Researcher: The target is a DUF1033 family protein from an unclassified Enterococcus: MMYQVIEMYGDNEPWWFFEGWKDDIIDSHQFNNLADALLFYNRKLLELKSTHEIHKEHVGYLNAFWDHDDDRWCEECEDFLQQYFGLLLLKDGQVINLISNDNAPGLIANSKKYRCCKINYENNAQ

The starting binder is a nanobody: QVQLQESGGGLVQPGGSLRLSCAASGTDLRNSALGWYRQAPGKERELVASINVIGGTKYAESVEGRFTISRDNVKNTLYLQMNSLKPEDTAMYYCRDNILESWGQGTQVTVSS

Here is the predicted structure of the unmutated complex.
Amino acid sequence: MMYQVIEMYGDNEPWWFFEGWKDDIIDSHQFNNLADALLFYNRKLLELKSTHEIHKEHVGYLNAFWDHDDDRWCEECEDFLQQYFGLLLLKDGQVINLISNDNAPGLIANSKKYRCCKINYENNAQ
Amino acid sequence: QVQLQESGGGLVQPGGSLRLSCAASGTDLRNSALGWYRQAPGKERELVASINVIGGTKYAESVEGRFTISRDNVKNTLYLQMNSLKPEDTAMYYCRDNILESWGQGTQVTVSS
Repeated sequence: MMYQVIEMYGDNEPWWFFEGWKDDIIDSHQFNNLADALLFYNRKLLELKSTHEIHKEHVGYLNAFWDHDDDRWCEECEDFLQQYFGLLLLKDGQVINLISNDNAPGLIANSKKYRCCKINYENNAQ
Repeated sequence: QVQLQESGGGLVQPGGSLRLSCAASGTDLRNSALGWYRQAPGKERELVASINVIGGTKYAESVEGRFTISRDNVKNTLYLQMNSLKPEDTAMYYCRDNILESWGQGTQVTVSS
């Protein structure tokens, strides 16, 4: 069993895994068991929560963190793309056990690296 | 390891429909991020549609409104429903497990009068 705690930074939330997604990995740690991996993961989770404005978490140890002013110019899109930090825990290279109903809701906020389109940010009306 | 097998390609007239299937073994598609890609002769491979780990979908502009990606968690199968097909949709179509970076062998779609 190999557990990995992965930190990412790039154009997309970590649950997309678009082609080349491993190029966005900025740090990775391996563990032989879940308990050690969770200790490290939970420490990193707290650090990232404390240093970023926005956090979104999904079941299966998938996290996105971002800040409103953190974007990059994308020549192909002719626009700025919101940048995301990601924190993931994988088991043998796969997302851990998303036991849920088949009707799990999708994310509303979307981005497409390969199409290089404007990111549609969620509008949370006041 | 993960094995992906596409099927459902063929010859179809403009305006027609096809449904591609990608049967998976060695992984649970419920827990993965998946995509359909295509490559026409002399062109680079391009993303057509994707479905993320939590069910969110994205489409290339050229197919939005005509194609629908879905998965059947019981059959462990990914689908691409292609409606209102055009000659420019002619390509080899591949499914991919984006997390494991695993590809299928491809299925040919040809749209010709």

Where do they meet?

Modeller: The site centres on an aromatic target loop of Trp15, Trp16, Phe17 and Phe18, with Glu19 and Lys22 offering charges and a second loop supplying Gln94 and Val95. All structures and outcomes here come from computation, not experiment. Numbering is sequential along each chain and follows no antibody scheme. Each mutant is compared with the template, the best design so far.

Researcher: Binder Val53, in CDR2, makes a backbone hydrogen bond with target Trp15 and nestles among Trp15, Phe17, Leu62, Val95 and Leu98. Does Val53 to Phe make the binder stick better?

Modeller: No, it makes predicted binding far worse. No reliable pose emerges, but the ring may be too large for this hydrophobic pocket.

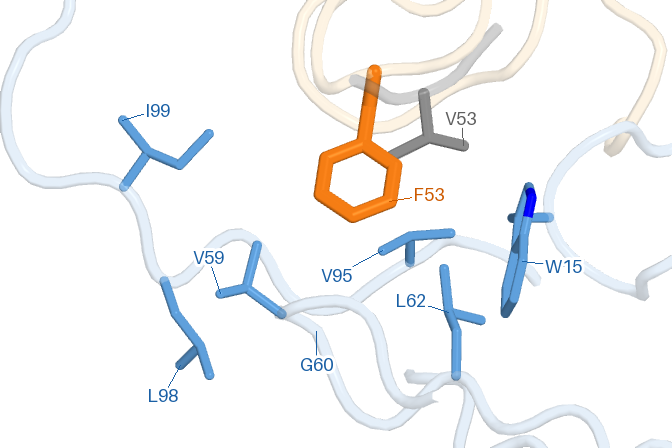
Binder Val53 to Phe near target Trp15, Leu62 and Val95, with the old side chain gray, the new one orange and target residues blue. Only one of the repeated predictions is pictured each time, with dashes for its possible hydrogen bonds; the text follows the consensus of the predictions, so the two can differ.

Researcher: Binder Arg96, in CDR3, lies against target Glu19. Is Arg96 to Tyr with Val53 to Glu an improvement on the template?

Modeller: No, a large predicted step backward, with no dependable pose. Burying a charge in the valine's pocket is a plausible cause, though the two effects aren't separated.

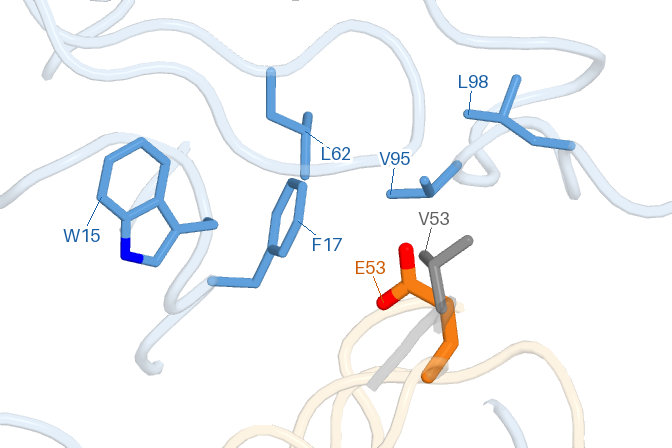
Binder Val53 to Glu among target Trp15, Phe17 and Leu62.

Researcher: Binder Ile54 touches target His58, binder Leu100 touches target Gln94, and binder Glu101 forms a salt bridge with target Lys22. Is binding better with Ile54 to Gly, Leu100 to Val and Glu101 to Gln?

Modeller: No, it is computed to be far worse, and the pose is uncertain. Shrinking two hydrophobic side chains and removing a charge could each contribute.

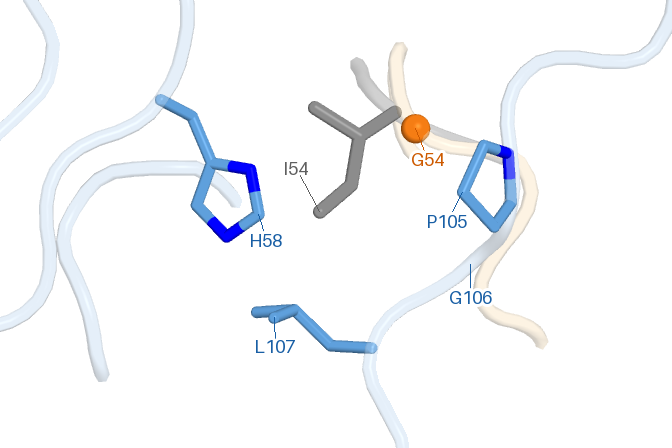
Binder Ile54 to Gly, overlaid on the template's pose near target His58 and Leu107.

Researcher: Does Ile54 to Phe alone, beside target His58, help the binder stick?

Modeller: No, predicted binding stays roughly where it was, so isoleucine remains. The ring reaches target Trp15, His58 and Leu62, but the binder shifts and its Val53 stops packing against Trp15. Gain and loss may cancel.

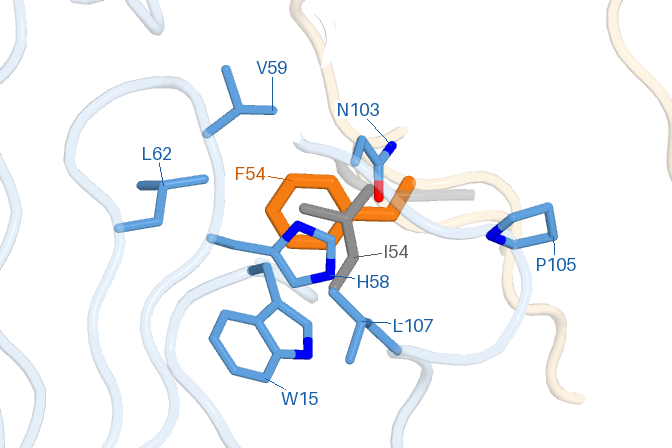
Binder Ile54 to Phe beside target Trp15, His58 and Leu62.

Researcher: Binder Ala33, in CDR1, rests on target Phe17. Does Ala33 to Pro, with Glu101 to Asp at the salt bridge, improve on the template?

Modeller: No, a predicted step backward, without a trustworthy pose. Proline might distort the backbone, or the shorter acid might struggle to reach target Lys22.

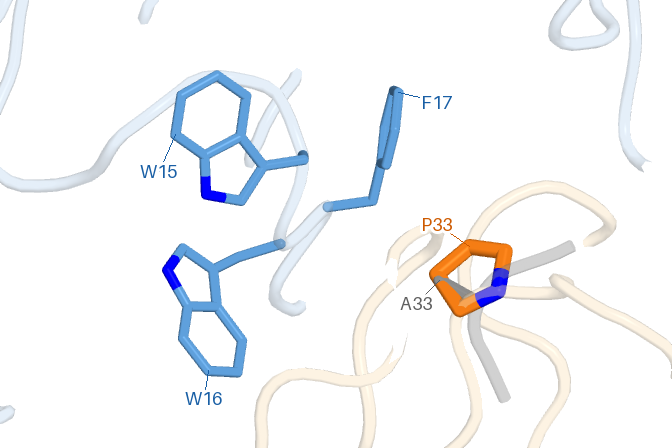
Binder Ala33 to Pro near target Trp15, Trp16 and Phe17.

Researcher: Binder Lys58 lies along target Trp16. Is binding better with Lys58 to Thr and Ala33 to Trp?

Modeller: No, it is expected to be far worse. The binder can't be placed reliably; tryptophan may crowd target Phe17, while threonine lacks lysine's long chain for covering an aromatic ring.

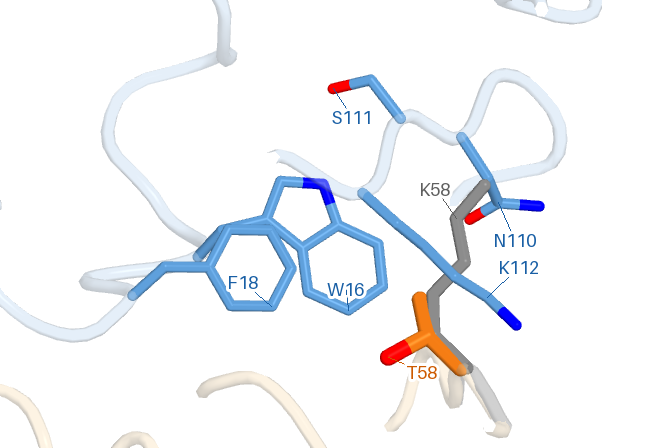
Binder Lys58 to Thr, overlaid on the template's pose near target Trp16 and Phe18.

Researcher: Binder Asn98, in CDR3, touches target Phe17 and hydrogen-bonds to its backbone, while its own backbone bonds to target Trp21. Does Asn98 to Met make the binder stick better?

Modeller: Yes, it improves predicted binding, and this mutant becomes the template. Methionine gives up the bond to Phe17, keeps the one to Trp21 and lies against both target Phe17 and Phe18. A flexible, nonpolar chain probably suits those rings better than an amide. As the pose adjusts, binder Arg96 gains a salt bridge to target Glu19, while binder Val53 and Glu101 lose some packing.

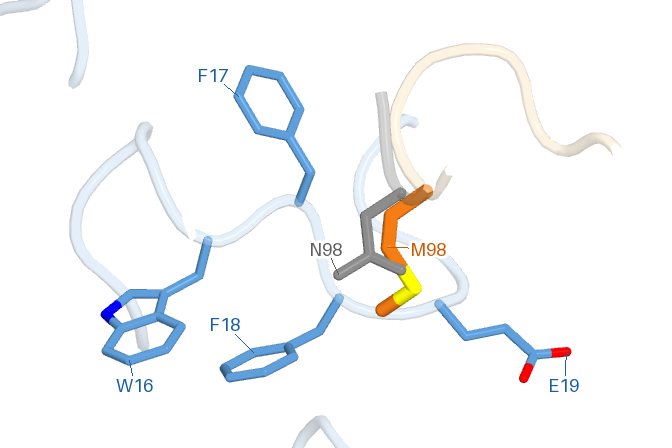
Binder Asn98 to Met beside target Phe17 and Phe18.

Researcher: Binder Gly56 only grazes target Trp16 and Leu107. Is Gly56 to Ile, with Ala33 to Leu over target Phe17, an improvement?

Modeller: No, a large step backward in the predictions, with no clear pose. Either small residue may sit where there is little spare room.

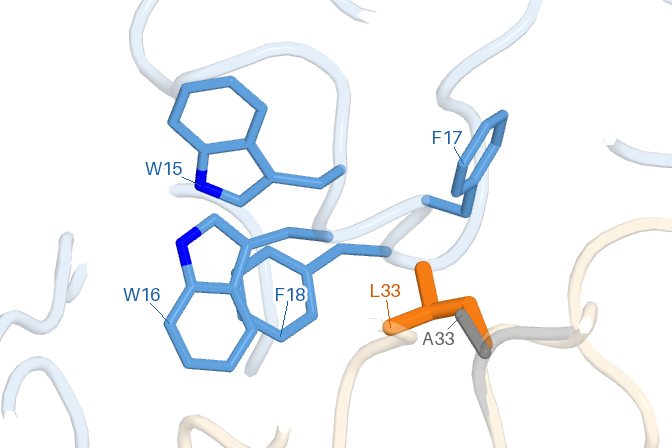
Binder Ala33 to Leu, overlaid on the template's pose near target Trp16 and Phe17.

Researcher: In CDR3, binder Ile99 contacts target Phe17, and its neighbour Leu100 contacts target Gln94. Is binding better with Ile99 to Leu and Leu100 to Asn?

Modeller: Yes, it is modelled as better, and both join the template. Leu99 spans target Phe17 and Trp21, and Asn100 hydrogen-bonds to Gln94. Leucine's different branching may fit the rings, and an amide is a natural partner for glutamine, but neither can be credited alone. In the shifted pose, binder Val53 regains its packing on target Trp15, while hydrogen bonds from binder Thr27 to target Gln94 and binder Met98 to target Trp21 disappear.

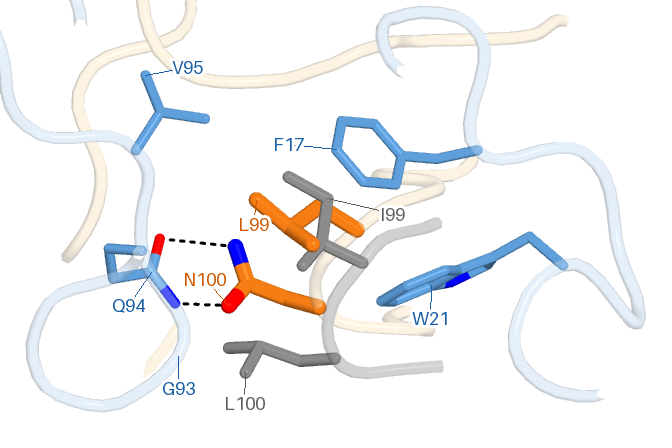
Binder Ile99 to Leu and Leu100 to Asn near target Phe17, Trp21 and Gln94.

Researcher: Binder Asn31 now just brushes target Val95, and binder Ile51 and Arg96 have no lasting target contact. Do Asn31 to Gln, Ile51 to Leu and Arg96 to Tyr improve on the template?

Modeller: Yes, a predicted improvement, and all three carry forward. The binder shifts and Gln31 pairs backbone to backbone with Val95, while Leu51 and Tyr96 make no stable contact. That hydrogen bond uses no side chain, so the benefit may come from how the loops settle, which any of the three could influence.

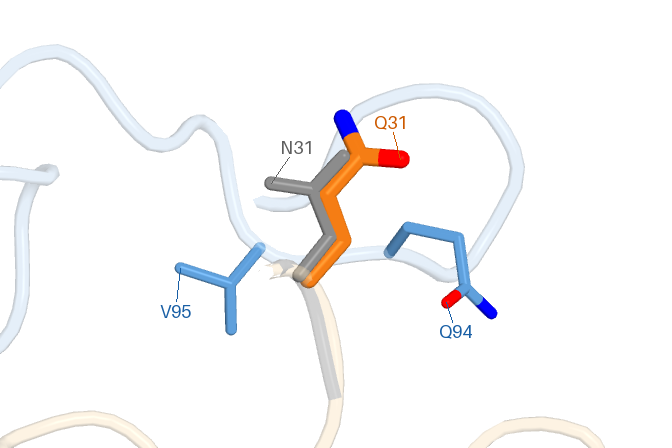
Binder Asn31 to Gln near target Gln94 and Val95, with the old binder overlaid on the new pose.

Researcher: Binder Asp28 has no regular target partner, and binder Val53 still occupies its pocket, bonded to target Trp15. Do Asp28 to Thr and Val53 to Pro make it stick better?

Modeller: No, computed binding stays about where it was, and the template stands. Proline has no backbone NH and loses the bond, yet touches target Trp15, Phe17, Val95 and Leu98. Compact nonpolar packing may compensate.

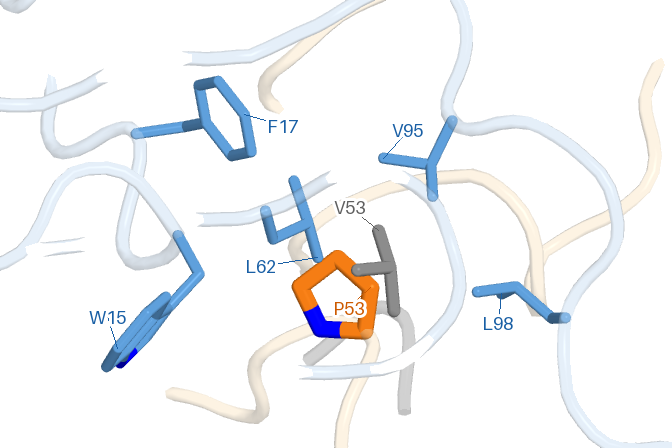
Binder Val53 to Pro among target Trp15, Phe17, Val95 and Leu98.

Researcher: Binder Arg30 skims target Asn97, next to the bond between binder Gln31 and target Val95. Is binding better with Arg30 to Ile, Gln31 to Ala and Val53 to Ile?

Modeller: No, it is predicted to be far worse. Ile30 and Ala31 meet target Leu98, and Ile53 keeps the valine's contacts, but the Val95 bond goes and binder Leu99 loses a contact with target Gln94. Changes in CDR1 or extra bulk in the pocket may nudge the binder out of position.

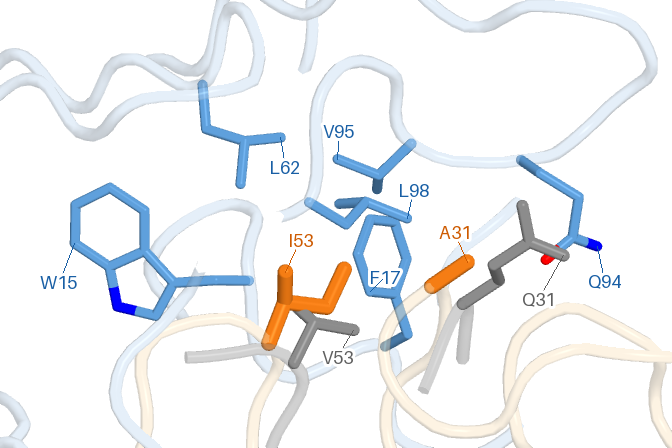
Binder Val53 to Ile and Gln31 to Ala near target Trp15, Val95 and Leu98.

Researcher: Is Arg30 to Ser alone, at that glancing contact with target Asn97, an improvement?

Modeller: No, a predicted step backward. The pose shifts and serine finds no steady partner. Losing so faint a contact doesn't readily explain the result.

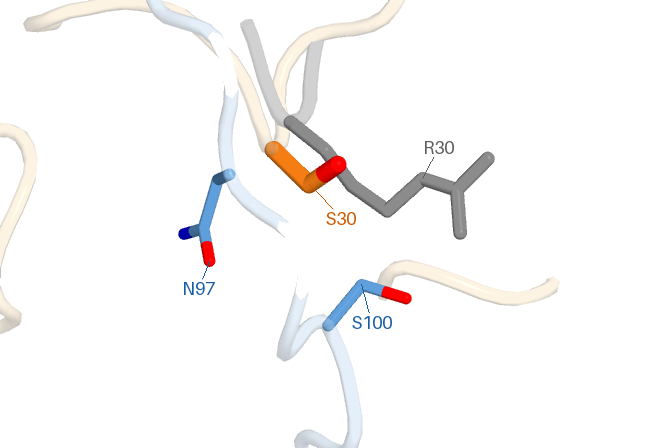
Binder Arg30 to Ser near target Asn97 and Ser100.

Researcher: Binder Ile54 now rests on target Trp15 and His58, and binder Tyr59 lightly contacts target Ser111 and Lys112. Do Ile54 to Lys and Tyr59 to Phe help it stick?

Modeller: No, they make modelled binding far worse. The binder sits differently, with Lys54 forming salt bridges to target Asp11 and Asp24 and Phe59 making no consistent contact. The charge may draw CDR2 from its hydrophobic seat, so new salt bridges need not mean progress.

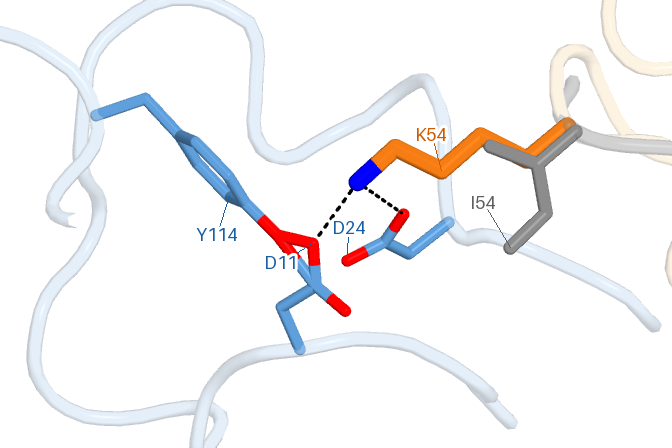
Binder Ile54 to Lys near target Asp11 and Asp24, with the old binder overlaid on the new pose.

Researcher: Binder Gln31 holds the backbone of target Val95, and binder Gly56 grazes target Trp16. Is binding better with Gln31 to Tyr and Gly56 to Met?

Modeller: No, it is computed to be far worse. Tyr31 keeps the bond and lies against target Gln94, Val95 and Leu98, and Met56 reaches target Trp16 and Tyr121. Binder Lys58 and Glu101 also gain packing. These contacts don't explain the decline; perhaps CDR2 needs glycine's backbone freedom.

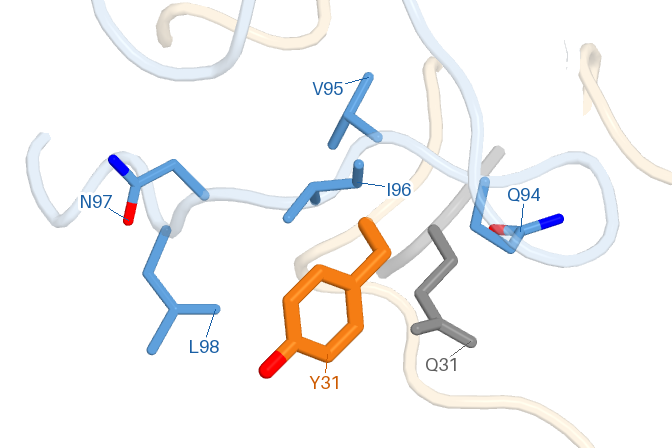
Binder Gln31 to Tyr beside target Gln94, Val95 and Leu98.

Researcher: Binder Thr27 and Gly55 scarcely reach target Gln94 and Asn103, respectively, while binder Leu99 sits against target Phe17, Trp21 and Gln94. Do Thr27 to Val, Gly55 to Met and Leu99 to Phe improve on the template?

Modeller: No, a large predicted step backward, leaving the pose unresolved. Phenylalanine may overfill leucine's space, or losing glycine may strain CDR2.

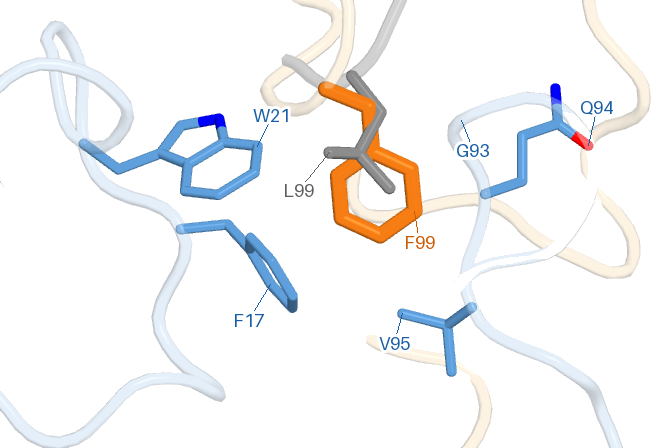
Binder Leu99 to Phe near target Phe17, Trp21 and Gln94.

Researcher: Binder Asn52 touches target Trp15 and Trp16, and binder Ala33 and Leu99 share target Phe17. Do Ala33 to Ile, Asn52 to Ser and Leu99 to Arg make it stick better?

Modeller: No, they make expected binding far worse, with no credible pose. All three face the aromatic loop, where added bulk, lost packing or a new charge could each hurt.

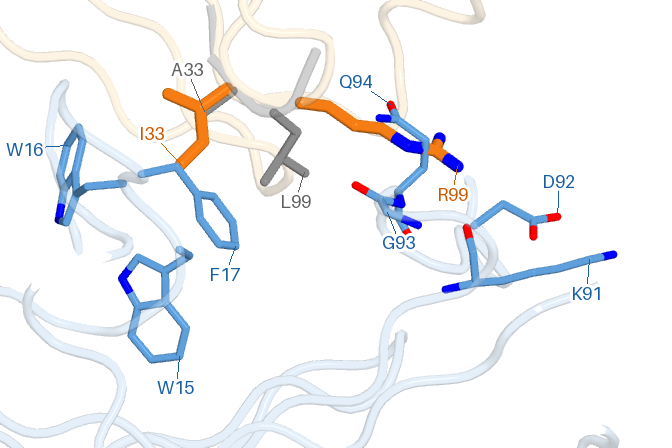
Binder Ala33 to Ile and Leu99 to Arg, overlaid on the template's pose near target Phe17 and Gln94.

Researcher: Binder Val53 and Ile54 adjoin target Trp15, and binder Met98 covers target Phe17 and Phe18. Is binding better with Val53 to Ile, Ile54 to Leu and Met98 to Asn?

Modeller: No, it is predicted to be far worse, and the placement is unreliable. Undoing the favourable methionine probably contributes, and the reshaped CDR2 side chains may add to the cost.

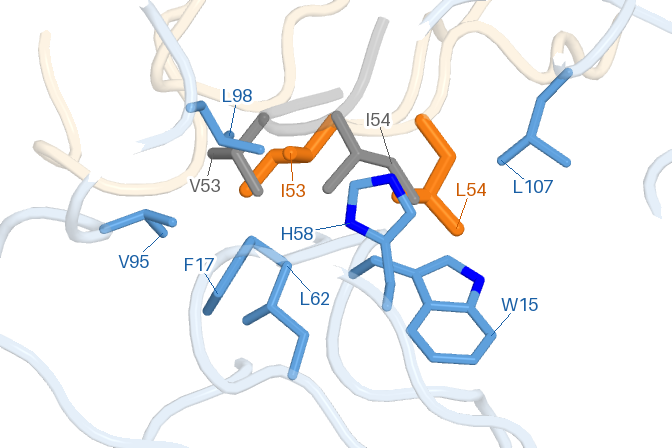
Binder Val53 to Ile and Ile54 to Leu near target Trp15, His58 and Leu62.

Researcher: Binder Arg30 and Ser32 have marginal contacts with target Asn97 and Gln94, respectively. Is Arg30 to Tyr with Ser32 to Arg an improvement?

Modeller: No, a large computed step backward. Tyr30 meets the target's Ile99, Arg32 hydrogen-bonds to target Gln94, and binder Lys58 bonds to target Asn12. However, the shifted binder loses its backbone bond to target Val95 and its salt bridge to target Lys22, which may matter more.

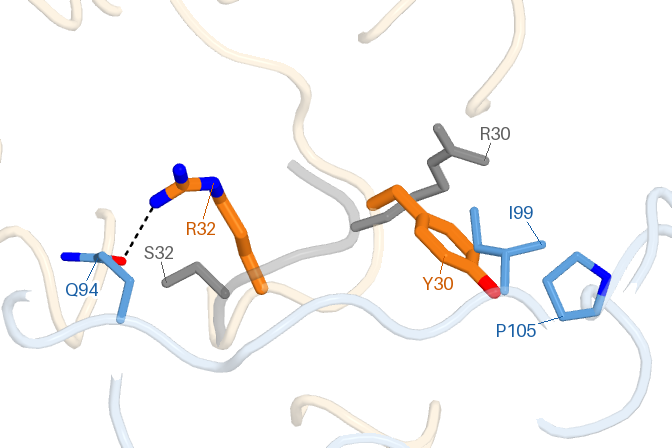
Binder Arg30 to Tyr and Ser32 to Arg near target Gln94 and Ile99, with the old binder overlaid on the new pose.

Researcher: Which design is best overall?

Modeller: The one carrying Asn31 to Gln, Ile51 to Leu, Arg96 to Tyr, Asn98 to Met, Ile99 to Leu and Leu100 to Asn. It is predicted to bind far better than the start, with moderate confidence in the interface.

Its sequence is: QVQLQESGGGLVQPGGSLRLSCAASGTDLRQSALGWYRQAPGKERELVASLNVIGGTKYAESVEGRFTISRDNVKNTLYLQMNSLKPEDTAMYYCYDMLNESWGQGTQVTVSS

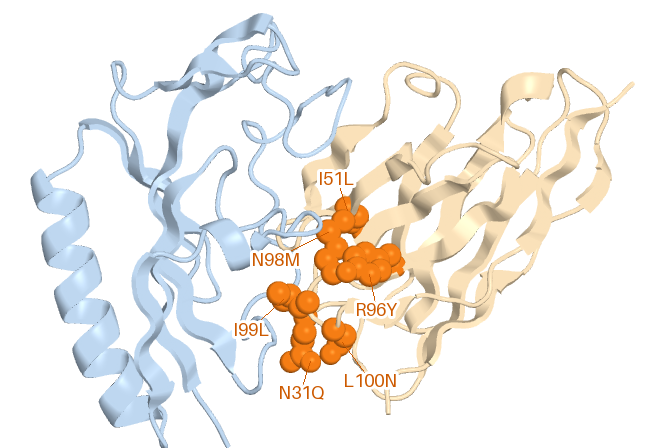
The final complex, with the target pale blue, the binder pale orange and side chains that differ from the start as orange spheres.

Researcher: What does this target want from a binder?

Modeller: The predictions favour closely fitted, largely nonpolar cover for its aromatic loop. Binder Ala33, Val53, Met98 and Leu99 surround target Phe17, and binder Leu47, Asn52, Ile54 and Lys58 cover the neighbouring rings. Flexible methionine at binder position 98 is the only gain traced to a single substitution. Position 53 suits compact valine or proline, 54 accepts isoleucine or phenylalanine, and 99 appears to suit leucine.

Around that core, they favour polar links: binder Gln31 to the backbone of target Val95, binder Asn100 to target Gln94, and salt bridges from binder Arg45 and Glu101 to target Glu19 and Lys22, respectively.

In the binder, they argue against phenylalanine at 53 and serine at 30. Less certainly, because those substitutions come in combinations, they discourage enlarging Ala33, replacing Gly55 or Gly56, and placing a charge at 53, 54 or 99.